# Reading a minibinder's interface with a TIGR00153 family protein

The starting design is an 83-residue minibinder that lays its second and third helices against a largely helical surface of its target, a bacterial TIGR00153 family protein.

Target sequence: MRSIAKVFGRSPFVPLQMHMEKVAECVKQIPDVVAAYRREESETVEALRKKISRLEHEADALKHDIRNSLPRGLFLPVERVSLLQILSLQDSIANRAENIGVLLTMKQARSFPGFDDRFDDFLGKTIETFELARSVIDQLDELLETGFGGLEAQTVKELTDMVAYKEHEVDVIQGVLLRELLAHEDEVSYGDFFLWTRILRQVSSIADRSERLAIAVRMTLETS

Starting design: HERFSASNVRRIAREVADAGGDFYQLVSAVVKRFAESLSDDEAWDIFDWSSAYENANPKASFDTQLDALLRHLREHHGLSDLD

In silico complex, binder last:
């Protein structure tokens, strides 16, 4: 495997891929922490929250290393500001995963029949949106090597369109969940309702940030 | 090129709003238009700050978001009141 120092001198995209791997580790924990939360396993929820926080800290440290080592050569393949924008979007996704873990430690919020299944669909679609955006990052060196005229530009556009469609699906399910929470407001405390709306916001933000990421990558590659 | 000033940021905000853009597009436009005036650390801080701000203030209007951006740029990144 290449050391991070060697890669910084050759390609700015591999460090983004390494950072994204850490972000993906954070996101992959979310279903497990939600499942433990439903089982009211507070010690397991806290252990998983700590794991997500450690992974987020590792992603943040790598972000700092990438910024401090960003190439200053005469021939960057893309604008420096665009790389910083992509890195910031990736980091914000890890932050949202950490926020979900923290929120789930605050209170055992009540739910109602059908809520858990719809929340799982919402979370599943969010993770699908993230993974599709990640696939574009994972392929950056191959996409750049083959050029971005013709077929490769169409592929990136198609991936971005797919991410946008999946984010729209997440948005729709979020609206349904919020309406269901309001319709069952007599079955949950104000604190339960407030906590759920905060959790829904953090989950949907992962999908929204994934869409912004895919668009930012496409625009960066199309202008390079 | 454009001076890094409150009046020029407001002009960019008008352009973004007229195009139907949101706060994310405003922040992106500002950082890119003033890339020669901002260090990498400043650009990074503006992107990170705006992400945190947006998450904390989901109901803020575009005008409220613009005011917050101007304050952040003035306090941390040397935004000029000239012009």
């Amino acid at each position: 495997m290449r050391s991070i120092a060697k890669v910084f001198g050759r390609s700015p995209f591999v460090p983004l891929q390494m950072h994204m791997e850490k972000v993906a580790e954070c996101v992959k924990q979310i279903p497990d922490v939600v499942a433990a939360y439903r089982r009211e396993e507070s010690e397991t929820v806290e252990a998983l929250r700590k794991k997500i926080s450690r992974l987020e800290h590792e992603a943040d440290a790598l972000k700092h290393d990438i910024r401090n080592s960003l190439p200053r050569g005469l021939f960057l393949p893309v604008e420096r500001v665009s790389l910083l924008q992509i890195l910031s979007l990736q980091d914000s996704i890890a932050n949202r995963a950490e926020n979900i873990g923290v929120l789930l430690t605050m209170k055992q919020a009540r739910s109602f029949p059908g809520f858990d299944d719809r929340f799982d669909d919402f979370l599943g679609k969010t993770i699908e949106t993230f993974e599709l955006a990640r696939s574009v990052i994972d392929q950056l060196d191959e996409l750049l090597e083959t050029g971005f005229g013709g077929l490769e530009a169409q592929t990136v556009k198609e991936l971005t369109d797919m991410v946008a469609y999946k984010e729209h699906e997440v948005d729709v399910i979020q609206g349904v969940l919020l309406r269901e929470l309001l319709a069952h407001e007599d079955e949950v405390s104000y604190g339960d309702f407030f906590l759920w709306t905060r959790i829904l916001r953090q989950v949907s933000s992962i999908a929204d940030r994934s869409e912004r990421l895919a668009i930012a990558v496409r625009m960066t590659l199309e202008t390079s | 090129h454009e001076r890094f000033s409150a009046s020029n940021v407001r002009r960019i905000a008008r352009e973004v709003a007229d195009a139907g853009g949101d706060f994310y597009q405003l922040v992106s436009a500002v950082v890119k238009r003033f890339a020669e005036s901002l260090s990498d650390d400043e650009a990074w801080d503006i992107f990170d700050w705006s992400s945190a701000y947006e998450n904390a203030n989901p109901k803020a209007s575009f005008d409220t978001q613009l005011d917050a951006l101007l304050r952040h740029l003035r306090e941390h990144h040397g935004l000029s009141d000239l012009d």

The binder's helix 2 sits by target Q85, while helix 3 runs from target R67 and R80 across to R96, R209 and R212. All structures and binding outcomes here are computer predictions, not measurements. Each round makes one or more swaps in the template, meaning the best design so far.

## Round 1: D41A

In binder helix 3, D41 forms a salt bridge with target R67. Would you expect D41A to push affinity up or down?

Down, the prediction says. The variant has no reliably modelled pose, so the loss of the charge pair is only a plausible cause. The starting design remains the template.

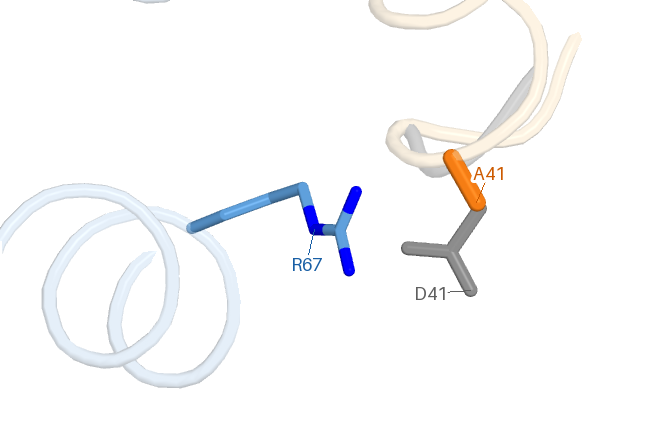
D41A beside target R67, with the old side chain in gray, the new one in orange and the target residue in blue. These views use one predicted model apiece and draw its polar contacts as dashes; the text follows the consensus of the predictions, so the two can differ.

## Round 2: E75D

The binder's E75, in helix 4, makes no lasting contact with the target. What does E75D do to binding?

It leaves predicted binding about the same. D75 also lacks a regular partner, so shortening this acid probably matters little to the interface. The swap is not kept.

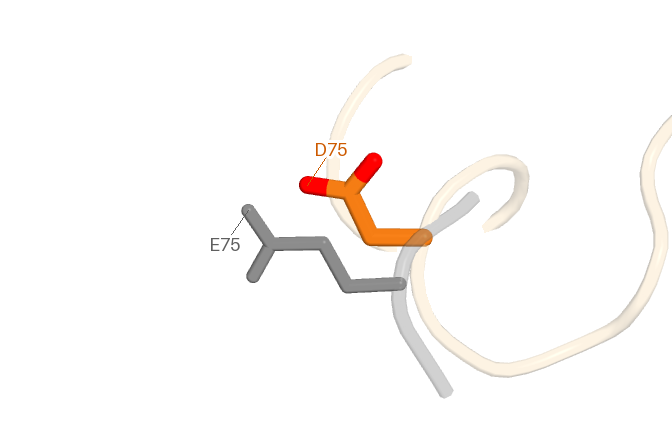
E75D, with no target residue near enough to be drawn.

## Round 3: D41A and S51D

Binder D41 pairs with target R67, and S51, further along helix 3, hydrogen-bonds to target R96 and R209. What consequence do D41A and S51D together have?

Predicted binding becomes far stronger. A41 only grazes R67, but D51 forms salt bridges with R96 and R209. Since D41A alone is unfavorable, the gain points to S51D, probably because a full negative charge suits these arginines better than a hydroxyl does. Both swaps enter the template.

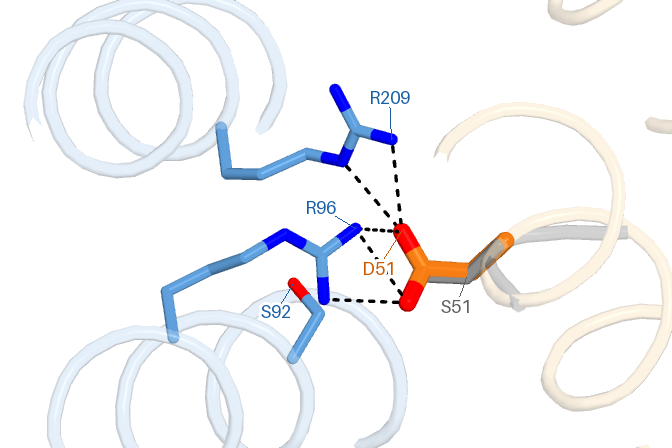
S51D with target S92, R96 and R209.

## Round 4: D40A

The binder's D40, in helix 3, forms a salt bridge with target R80 and rests against target L84. What affinity change is expected for D40A?

A large predicted decrease. A40 merely brushes target R67, R80 and L84. Alanine has neither the charge nor the reach of aspartate, which likely loosens this end of the helix. The template keeps D40.

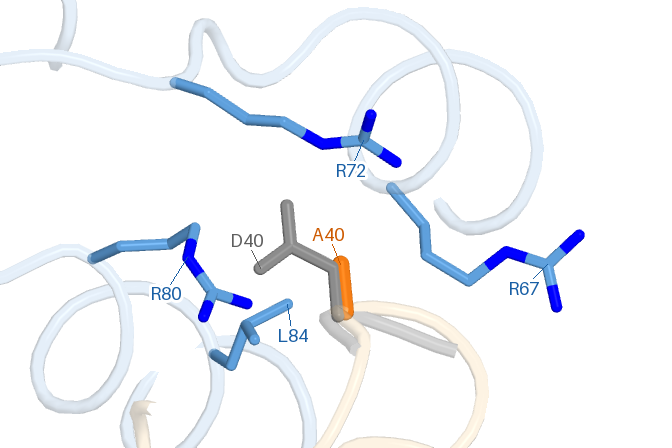
D40A with target R67, R72, R80 and L84.

## Round 5: Y24R and E54M

In binder helix 2, Y24 hydrogen-bonds to target Q85 and lies against L89 and R212. In helix 3, E54 forms salt bridges with target R209 and R212. Do Y24R and E54M compromise recognition of the target?

Yes, predicted recognition suffers badly, and the variant cannot be placed with confidence. Adding a positive charge and removing a negative one near target arginines could both hurt, but their effects cannot be separated here. Neither swap is kept.

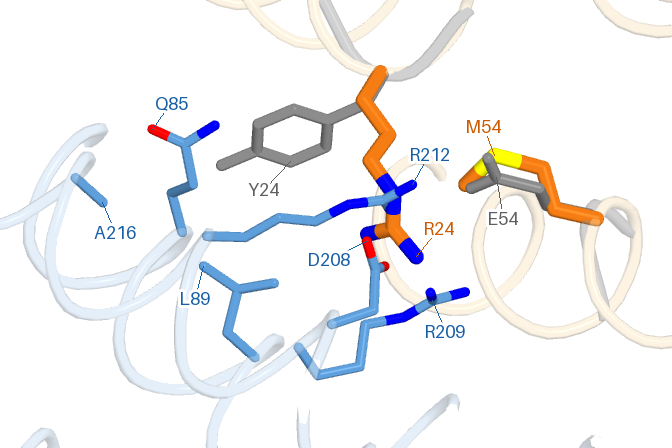
Y24R and E54M laid onto the earlier design's pose, with target Q85, L89, D208, R209, R212 and A216.

## Round 6: K32F and D51Y

Binder K32, in helix 2, hydrogen-bonds to target Q85, while binder D51 pairs with target R96 and R209. In your view, do K32F and D51Y raise or lower affinity?

They lower predicted affinity sharply. F32 rests against target V81, S82 and Q85. Y51 hydrogen-bonds to target S88 and contacts L89 and R209, but the aspartate's salt bridges are gone. Binder F47, E54 and N55 also lose contacts with target L84, R209 and R96, respectively. Losing the charge at 51 is a likely cause, though K32F may contribute. The template stands.

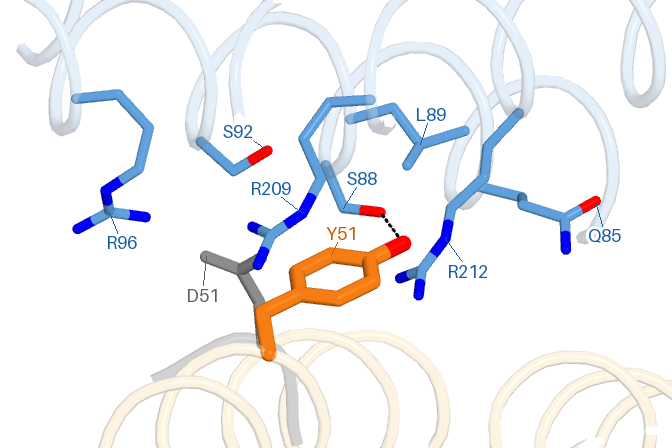
D51Y with target Q85, S88, L89, S92, R96, R209 and R212.

## Round 7: K59D

K59 lies in a binder loop, with no consistent target partner. How does K59D affect binding?

Computed binding is essentially unchanged. D59 just reaches target R201, while binder N55 loses its backbone hydrogen bond to that arginine. A glancing approach between opposite charges seems to bring no net benefit, and K59 stays.

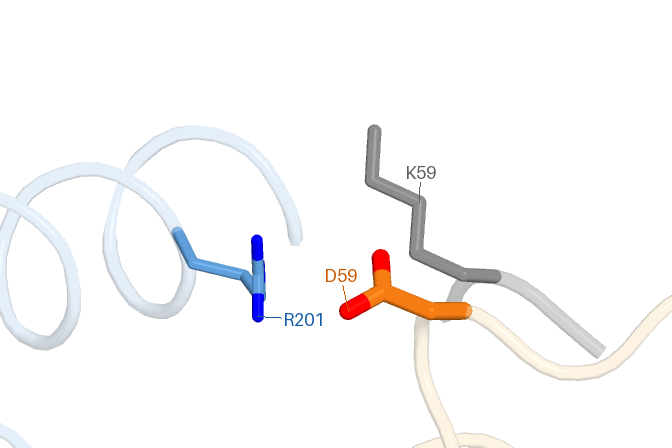
K59D with target R201.

## Round 8: A43E

The binder's A43, in helix 3, lightly touches target L84. What follows for binding from A43E?

Modelled binding becomes far weaker, even though E43 forms salt bridges with target R72 and R80. Binder D22, K32 and L38 also gain polar contacts with target R212, E79 and R72, respectively. Meanwhile, binder K32 lets go of target Q85, D40 of target L84, and W44 of target K63. The larger side chain may shift how the binder sits, but the contacts do not clearly explain so large a drop. The template retains A43.

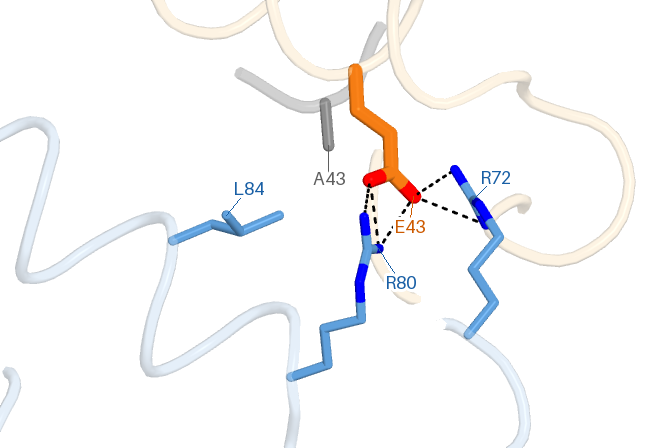
A43E with target R72, R80 and L84.

## Round 9: Y24I

Binder Y24 hydrogen-bonds to target Q85 and leans on target L89 and R212. What change in affinity would you expect from Y24I?

A large decrease is predicted. Of those partners, I24 holds only R212. Binder K32 also trades target Q85 for E79, while binder D22 and V31 pick up target R212 and V81, respectively. Isoleucine is hydrophobic, but this site appears to need tyrosine's long ring, its hydroxyl, or both. Y24 stays.

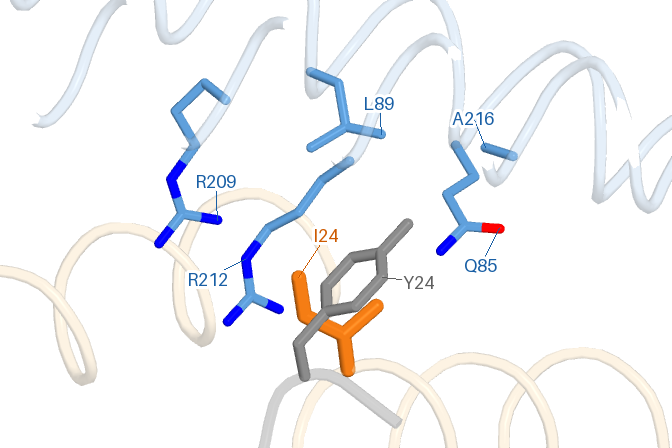
Y24I with target Q85, L89, R209, R212 and A216.

## Round 10: A35L and F47V

In binder helix 2, A35 skims target V81. In helix 3, F47 covers target V81, L84, Q85 and S88. Is recognition compromised by A35L and F47V?

Yes, severely, according to the prediction, and no dependable pose emerges. Valine may leave a gap where the ring was, and leucine may crowd V81, but neither swap is tested alone. Both are dropped.

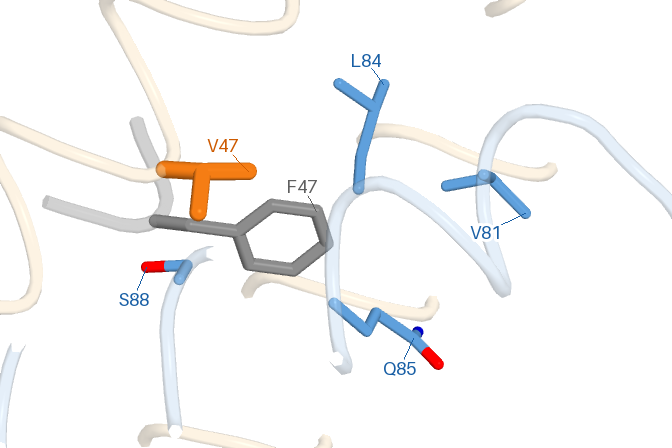
F47V with target V81, L84, Q85 and S88.

## Round 11: K32H

The binder's K32 reaches from helix 2 to hydrogen-bond with target Q85. Which way do you think K32H moves affinity?

Up, in the prediction. H32 keeps the bond to Q85 and also settles against target V81 and S82. Binder V31 and A35 close onto V81 as binder F47 loses touch with it. A compact polar ring plausibly lets helix 2 fit more snugly without giving up hydrogen bonding. K32H joins the template.

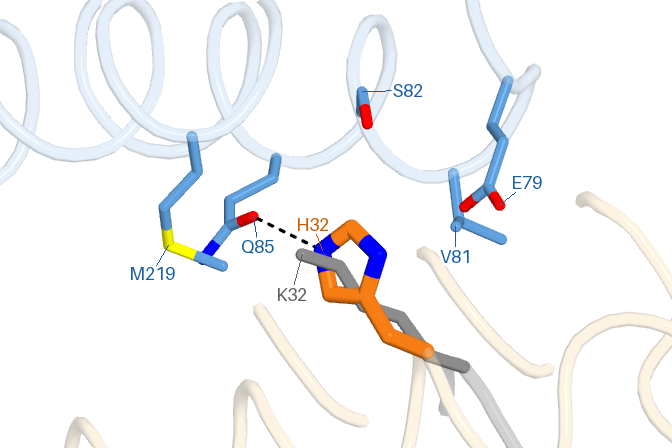
K32H with target E79, V81, S82, Q85 and M219.

## Round 12: W44Y and F47D

In binder helix 3, W44 lies against target K63, R67, L87 and S88, and F47 against target L84, Q85 and S88. What do W44Y and F47D do to binding?

They greatly impair predicted binding, leaving no trustworthy pose to inspect. Burying a charge in place of a hydrophobic ring is usually costly, so F47D is a reasonable suspect, although W44Y cannot be cleared. The template is unchanged.

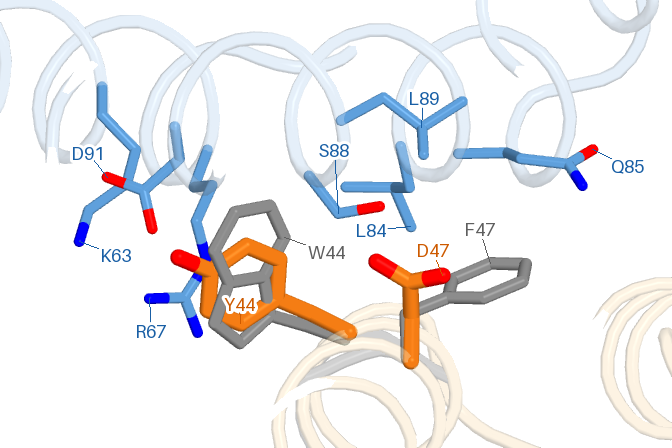
W44Y and F47D laid onto the earlier design's pose, with target K63, R67, L84, Q85, S88, L89 and D91.

## Round 13: E54K

Binder E54, in helix 3, forms salt bridges with target R209 and R212. What is the consequence of E54K for binding?

Binding is predicted to weaken. K54 finds no stable partner, and binder N55 loses its hydrogen bond to target Q202. The arginines probably repel lysine, and a new salt bridge from binder D22 to target R212 apparently cannot compensate. E54 stays.

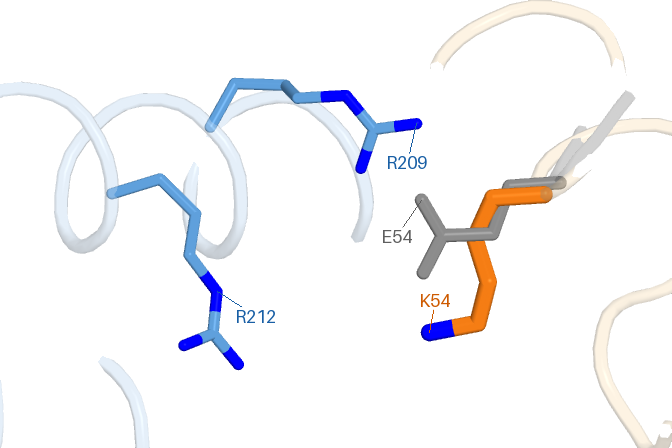
E54K with target R209 and R212.

## Round 14: W44F

The ring of binder W44 spans target K63, R67, L87 and S88. What is the expected affinity change for W44F?

None to speak of is predicted. F44 keeps those partners and adds target L84. Binder D48 leaves the like-charged target D91 and bonds with target K63 and S88, while binder A35 loses target V81. The smaller ring seems an adequate substitute, but it is not adopted.

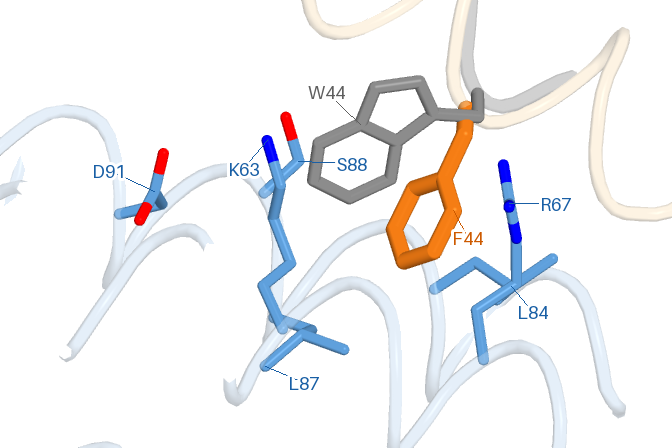
W44F with target K63, R67, L84, L87, S88 and D91.

## Round 15: W44L

The template still has W44 against target K63, R67, L87 and S88. Does W44L compromise recognition?

No, predicted recognition improves. L44 contacts target K63, R67 and S88, and binder A41 now rests on R67. Binder D48 again leaves target D91, forming a salt bridge with K63 and a hydrogen bond with S88. That rearrangement also accompanies W44F, so it cannot explain the gain alone. The smaller leucine may let helix 3 sit closer. W44L is carried forward.

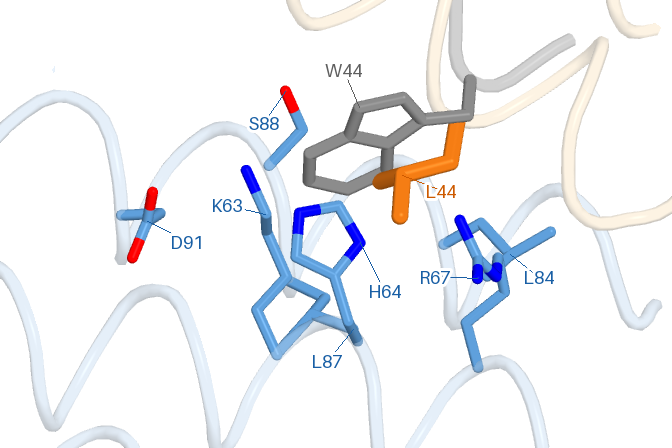
W44L with target K63, H64, R67, L84, L87, S88 and D91.

## Round 16: L44Q

Binder L44 nestles against target K63, R67 and S88. Would you say L44Q pushes affinity up or down?

Neither direction, the prediction suggests. Q44 lies along K63 and R67 and hydrogen-bonds to target H64 and R67, while binder D40 gains contact with R67. A medium-sized neutral side chain seems to suit this spot whether polar or not. The template keeps L44.

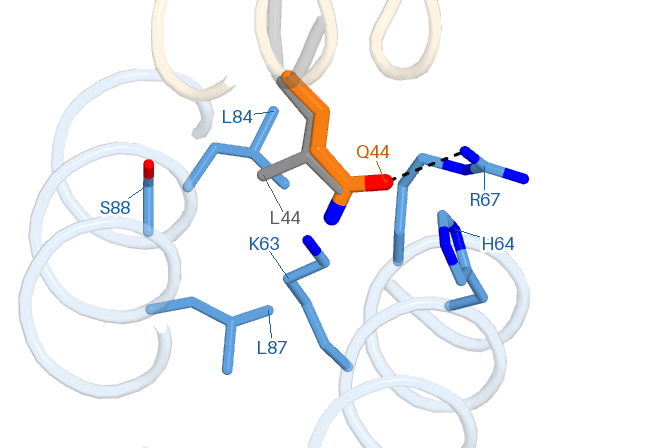
L44Q with target K63, H64, R67, L84, L87 and S88.

## Round 17: L44D

Binder L44 again starts out touching target K63, R67 and S88. What effect does L44D have on binding?

It impairs computed binding. D44 forms a salt bridge with R67 but no longer rests on K63 or S88. Binder A41 loses its contact with R67, and binder N55 its backbone bond to target R201. Aspartate probably covers this patch too poorly for its charge pair to repay the cost of shedding water. The swap is set aside.

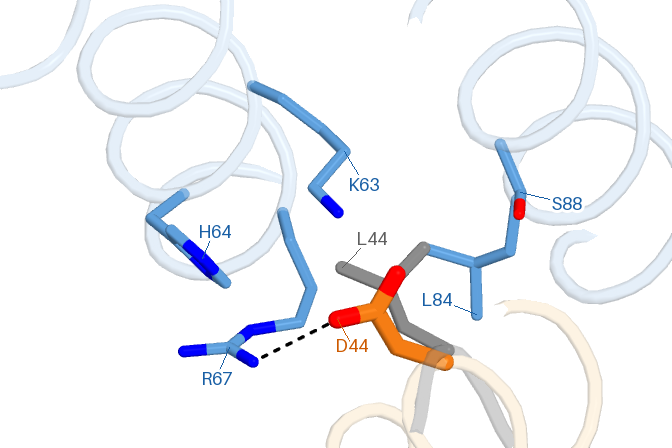
L44D with target K63, H64, R67, L84 and S88.

## The resulting design

The best design is the template from round 15, carrying K32H, D41A, W44L and S51D. It has a confidently modelled interface and is predicted to bind far better than the starting design.

Final sequence: HERFSASNVRRIAREVADAGGDFYQLVSAVVHRFAESLSDAEALDIFDWSDAYENANPKASFDTQLDALLRHLREHHGLSDLD

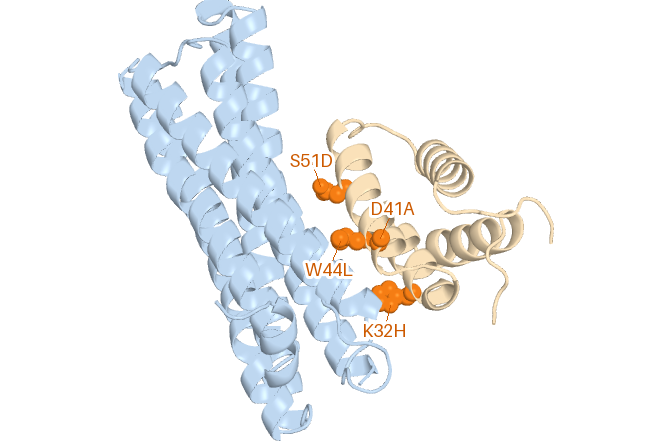
The whole final complex, with the target in pale blue, the binder in pale orange and the side chains changed by K32H, D41A, W44L and S51D as orange spheres.

## What this target wants from a binder

The predictions favor acids along binder helix 3 that meet target arginines directly: D40 for R80, D51 for R96 and R209, and E54 for R209 and R212. Binder A41 is carried along with D51, with no evidence that it helps in itself.

Around target Q85, they favor rings that combine packing with hydrogen bonding, namely binder Y24 and H32. Binder F47 appears to supply hydrophobic cover nearby, though it is only changed alongside other swaps. At binder position 44, facing target K63 and R67, medium-sized neutral leucine or glutamine fares best.

The predictions disfavor stripping the acid from binder position 40, reversing the charge at 54 and replacing the tyrosine at 24 with isoleucine. They also caution against adding acids simply because the target surface is basic: binder E43 and D44 both make salt bridges, yet lower the predicted affinity. A charge seems to help only where its side chain also fits.